# Side-chain changes in a minibinder against a bacterial CBS domain protein

The target was a bacterial CBS domain-containing protein. Its site was a mostly helical surface, with a hydrophobic patch bordered by charged side chains from the helices and nearby loops.

Target sequence: MTIAAILGRKGADTIAIAPDTPLRDAIALLAEHRIGAVPVVDGVVVRGIFSERDVVRLLADGDAAQLLATAIGDLMTREPLTVTRDDSVLAALSLMTHRRIRHLPVVEGGALIGIVSIGDLVKYRIDRIEADAAAMRDYIQQT

Starting minibinder, 88 residues: MEVAQVFGRFMVTFRPTEKGLELVGVKKVSPEEWRREARKAARDWIELARKIKDPKKRRRYIRMARFLLRALRMGLTGPDRSSLLGED

All structures and binding outcomes here were computed, and none was measured. Each mutant was made from, and compared with, the best design up to that point, called the reference.

## 1. F10Y and L21Y

The predicted outcome of F10Y with L21Y was a large loss of affinity. In the binder's strands, Phe10 had rested against target Leu59 and Ala60, and Leu21 against target Ala31 and Glu32. The mutant could not be placed reliably. Tyrosine may have brought an unwelcome hydroxyl to the first position or too much bulk to the second, but the two effects were not separated.

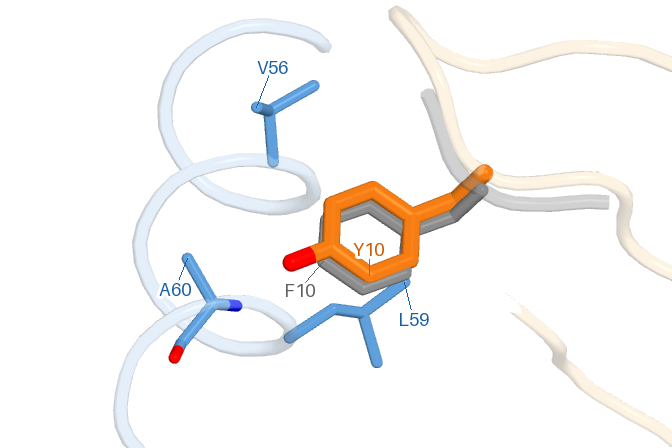
F10Y, with the old side chain in gray, the new one in orange, and target Val56, Leu59 and Ala60 in blue. Each close-up shows one of several predicted models, with close polar atoms joined by dashes; some don't hold up in repeat predictions, and the text doesn't count them.

## 2. L23P and R81K

Modelled binding after L23P and R81K was far worse than that of the reference. Binder Leu23, in the third strand, had touched target Arg24, Ile27 and Leu68, while Arg81, in the third helix, had formed a salt bridge with target Glu52. No dependable pose emerged. Proline tends to disrupt strands, and lysine keeps arginine's charge with less reach, so either could have contributed.

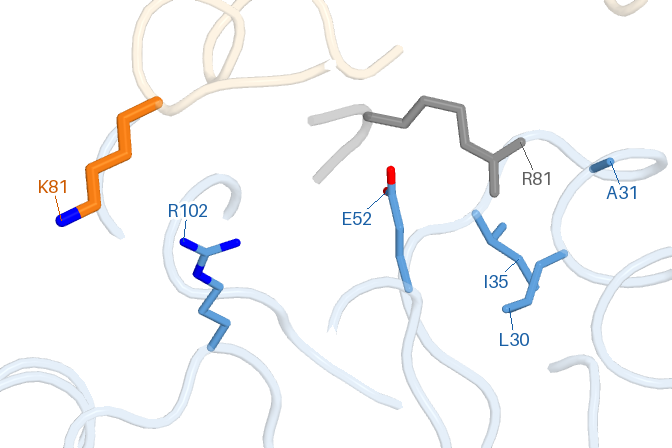
R81K overlaid on the reference pose, near target Leu30, Glu52 and Arg102.

## 3. V26E and D88H

According to the model, V26E with D88H likely weakened binding severely. Binder Val26 had sat against target Leu59, and the binder's terminal Asp88 had paired with target Arg34. The mutant's placement was uncertain, but putting a charge beside a leucine and giving up a salt bridge were both plausible costs.

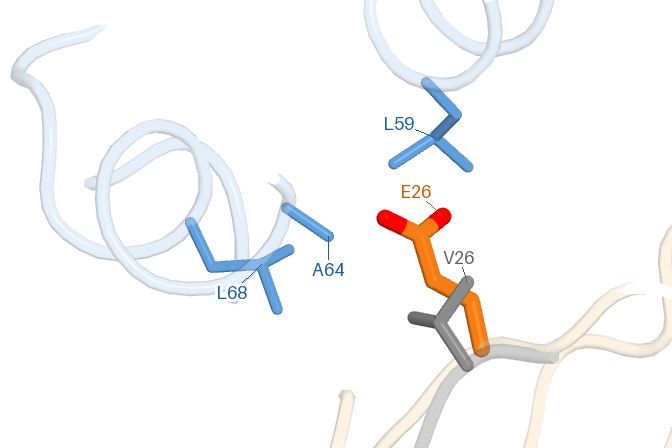
V26E overlaid on the reference pose, near target Leu59, Ala64 and Leu68.

## 4. F67A and E87W

For F67A with E87W, the prediction was a steep drop in affinity. Phe67, in the binder's second helix, had made no lasting target contact, and its loop residue Glu87 had only grazed target Arg34. Those contacts did not explain the result, and the mutant gave no trustworthy pose. Phe67 may have supported the binder's own fold.

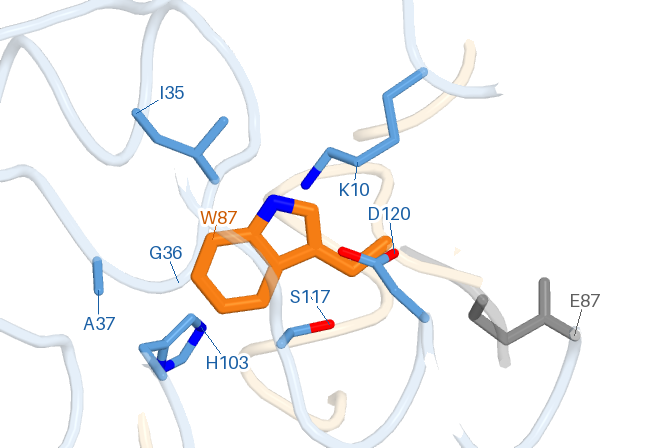
E87W overlaid on the reference pose, near target Lys10, His103 and Asp120.

## 5. L23D

Binding after L23D was computed to be much poorer than the reference's, with no convincing bound arrangement. This single change showed that binder position 23 mattered on its own. Although target Arg24 offered a possible charge partner, aspartate probably could not replace leucine's nonpolar contact with target Ile27 and Leu68. It is also a poor strand former.

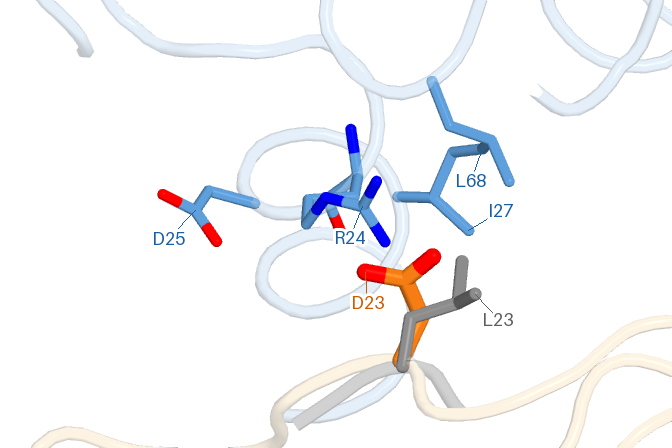
L23D overlaid on the reference pose, near target Arg24, Asp25, Ile27 and Leu68.

## 6. R60Y and R81L

The model indicated that R60Y with R81L likely diminished binding greatly. From the binder's second helix, Arg60 had engaged target Glu32 through both a salt bridge and a hydrogen bond to its backbone, while leaning on His33. Binder Arg81 had paired with target Glu52. The new contacts could not be established, but neither replacement could offer these glutamates a positive charge.

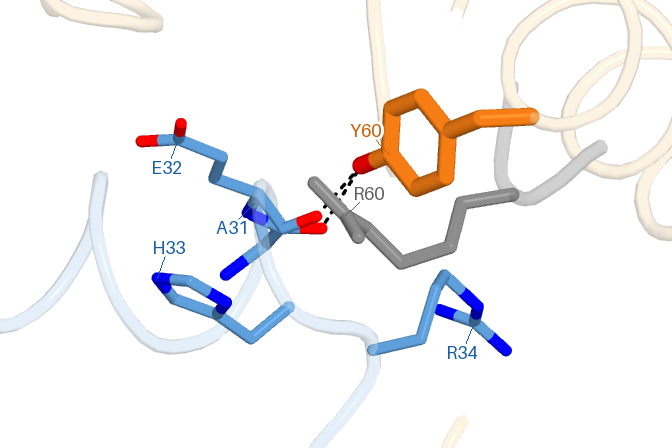
R60Y beside target Ala31, Glu32, His33 and Arg34.

## 7. F7I

F7I alone brought a large predicted loss of affinity. Phe7, in the binder's first strand, had lain across target Ile27, Leu30, Glu52 and Val55. Isoleucine kept the position hydrophobic, yet no reliable pose remained, suggesting that the ring's length and flat face were needed to span this part of the site.

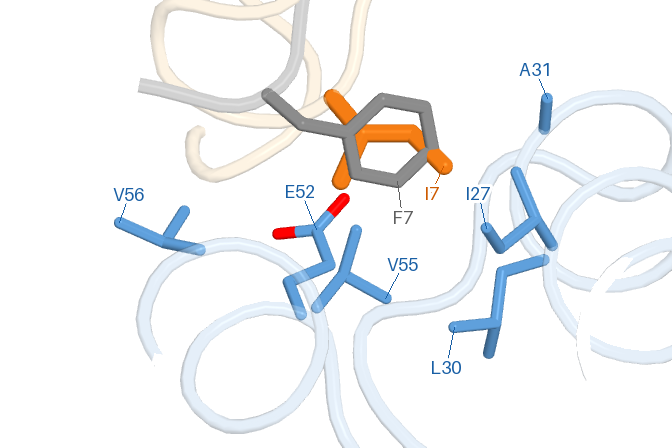
F7I among target Ile27, Leu30, Glu52 and Val55.

## 8. F10Q and E87A

With F10Q and E87A, expected binding fell far below that of the reference, and the binder's placement was unresolved. Glutamine put a polar amide where Phe10 had covered target Leu59 and Ala60. That seemed the likelier cause, given how little binder Glu87 touched, although neither change was tested alone.

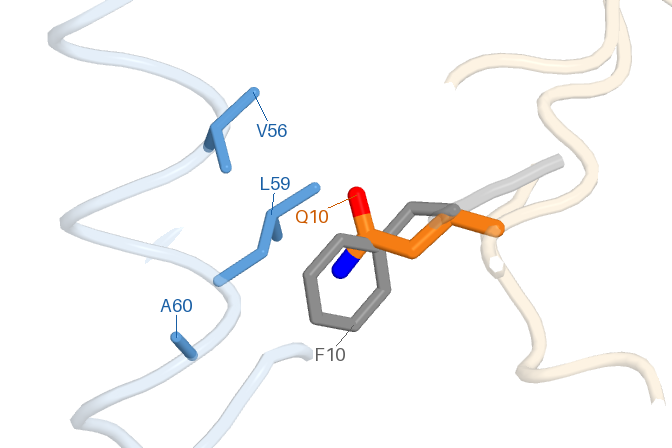
F10Q overlaid on the reference pose, near target Val56, Leu59 and Ala60.

## 9. Q5V and R81K

By the model's account, Q5V with R81K likely cut binding sharply. Gln5, in the binder's first strand, had no consistent target partner at this stage, whereas Arg81 had target Glu52. No credible pose was found. A second poor result with lysine hinted that charge alone was insufficient at position 81, though both mutants carried another change.

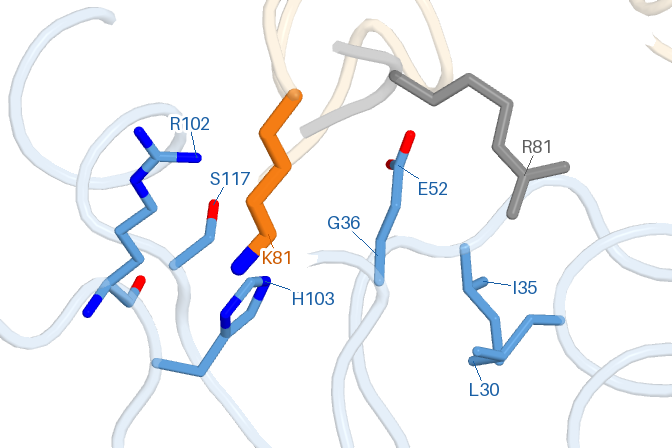
R81K overlaid on the reference pose, near target Glu52, Arg102 and His103.

## 10. M64E

The predicted outcome of M64E was a gain of affinity. Met64, in the binder's second helix, had rested against target Ala31 and Arg34. Glutamate instead formed a salt bridge with Arg34, probably a better match for that charged edge of the site.

Elsewhere, binder Arg60 gained contact with target Arg34, while binder Arg81 came near that same positive charge and lost a backbone hydrogen bond to target Glu52. M64E was carried forward in the new reference.

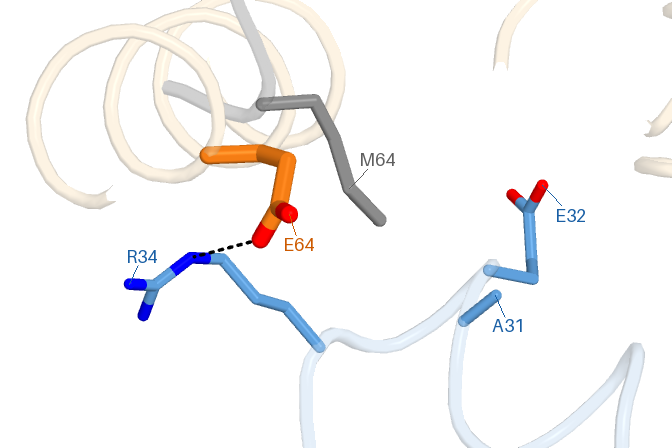
M64E beside target Ala31, Glu32 and Arg34.

## 11. R81M and S82L

Computed binding after R81M and S82L was far worse than that of the new reference. Methionine could not keep binder Arg81's salt bridge to target Glu52. Leucine added hydrophobic bulk where binder Ser82 had lightly brushed target residues including Glu52, Arg102 and His103. Without a settled pose, either mismatch remained a possible cause.

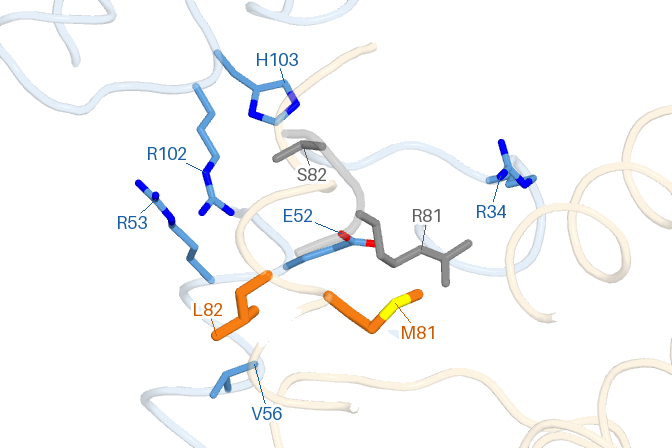
S82L and R81M overlaid on the reference pose, near target Arg34, Glu52, Arg102 and His103.

## 12. V12I and R81T

Going by the model, V12I with R81T likely reduced binding by a wide margin. In the binder's second strand, Ile12 settled against target Ile27, which valine had scarcely reached. Thr81, however, held no stable target contact, and the salt bridge to Glu52 was gone. That loss apparently outweighed any benefit from the extra packing.

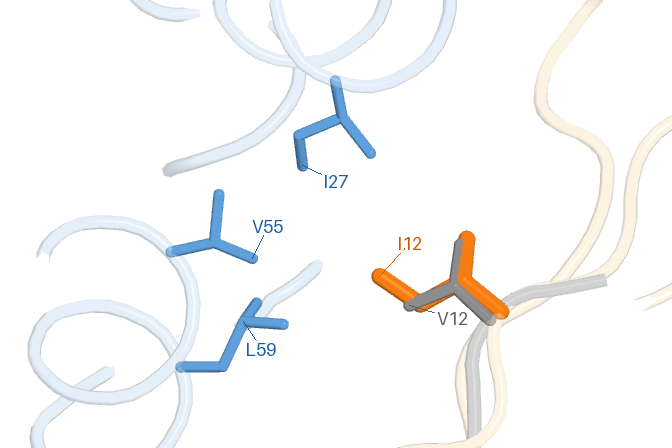
V12I beside target Ile27, Val55 and Leu59.

## 13. K57R and S82D

For K57R with S82D, the prediction was higher affinity. Arg57, in the binder's second helix, kept lysine's salt bridge to target Glu32. Asp82 only skimmed target Gly36, Arg102 and His103, and binder Leu21 lost its backbone hydrogen bond to Glu32.

These contacts did not clearly explain the gain. Arginine may have paired better with the glutamate, or aspartate may have benefited from the charge of nearby Arg102. Both changes joined the reference.

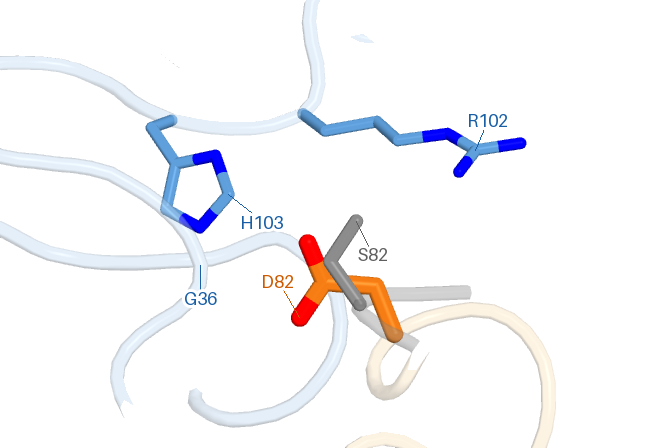
S82D beside target Gly36, Arg102 and His103.

## 14. L23Q and R81A

Binding after L23Q and R81A was predicted to be much weaker than the reference's, and the complex was poorly defined. Glutamine made the binder polar opposite target Ile27 and Leu68, while alanine removed the charge facing target Glu52. Both fitted earlier patterns, so neither could take sole blame.

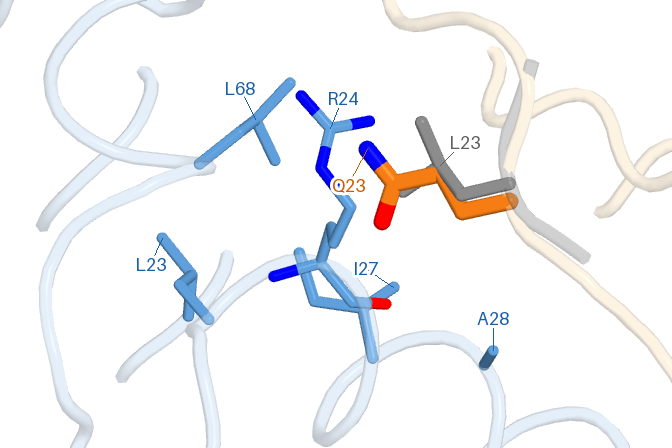
Binder L23Q overlaid on the reference pose, near target Arg24, Ile27, Ala28 and Leu68.

## 15. V6F and L23V

The model suggested that V6F with L23V likely enhanced binding. Val23 retained leucine's contacts with target Arg24, Ile27 and Leu68, and Phe6, like the valine before it, hardly met target Glu52. The contacts therefore left the gain unexplained. Valine is nonpolar and well suited to strands, which may have helped at position 23, but V6F could equally have mattered. Both were kept in the reference.

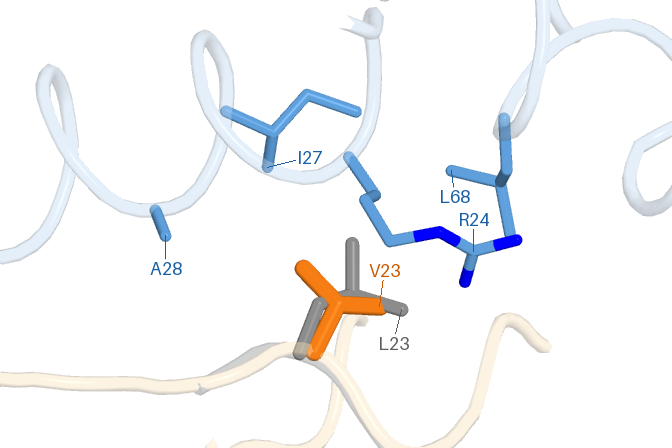
L23V beside target Arg24, Ile27, Ala28 and Leu68.

## 16. L21V and R63Y

The predicted outcome of L21V with R63Y was essentially unchanged affinity. Val21 touched target Ala28 instead of Ala31 and stayed against Glu32, while Tyr63 lay against target Arg34 as arginine had. Binder Phe7 picked up target Leu30, and binder Glu64 and Phe67 gained packing against Arg34, but binder Arg81 lost its salt bridge to target Glu52. These shifts may have cancelled out, and neither change was kept.

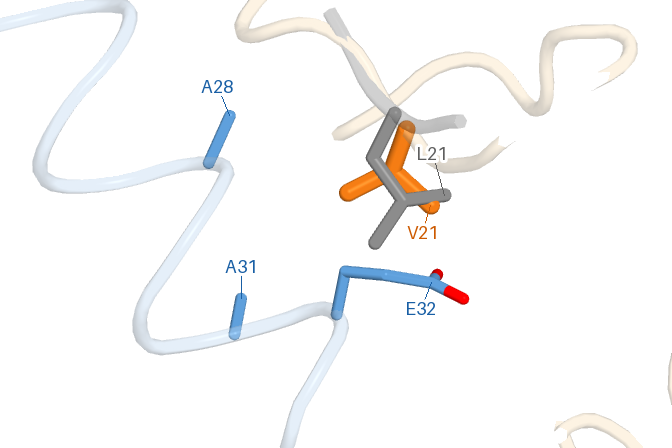
L21V beside target Ala28, Ala31 and Glu32.

## The best design and what the target favored

The best design carried V6F, L23V, K57R, M64E and S82D. Its predicted binding was far better than the start's, and its interface was modelled with confidence.

Final sequence: MEVAQFFGRFMVTFRPTEKGLEVVGVKKVSPEEWRREARKAARDWIELARKIKDPKRRRRYIREARFLLRALRMGLTGPDRDSLLGED

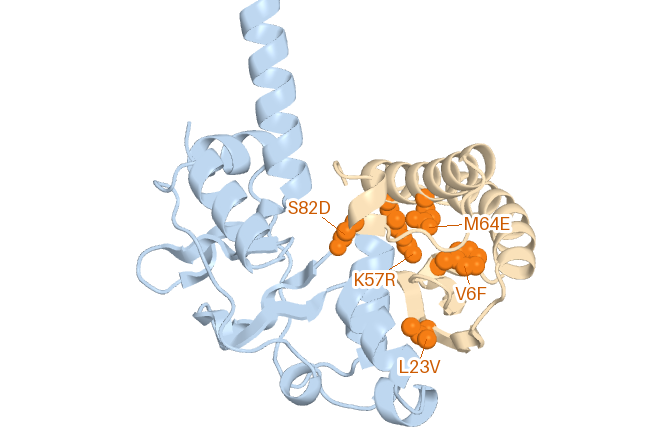
The final complex, with the target in pale blue, the binder in pale orange and the side chains that differ from the start as orange spheres.

The predictions favored a nonpolar strand face over the target's patch around Ile27, Ala31, Val55, Leu59 and Leu68, supplied by binder Phe7, Phe10, Phe14, Leu21, Val23 and Val26. Single changes gave the clearest evidence: phenylalanine was preferred to isoleucine at position 7, and leucine to aspartate at 23, where valine also served.

Around that patch, they favored complementary polar groups. Binder Arg57, Arg60 and Tyr61 met target Glu32, and binder Arg81 met target Glu52. The binder's acidic Glu64 and Asp80 paired with target Arg34 and Arg102, respectively.

The predictions argued against polar or charged replacements on the hydrophobic face, proline in the strand, and removing the arginines that faced the target's glutamates. Much of that evidence came from paired changes, but every mutant that replaced binder Arg81, even with lysine, had far worse predicted binding.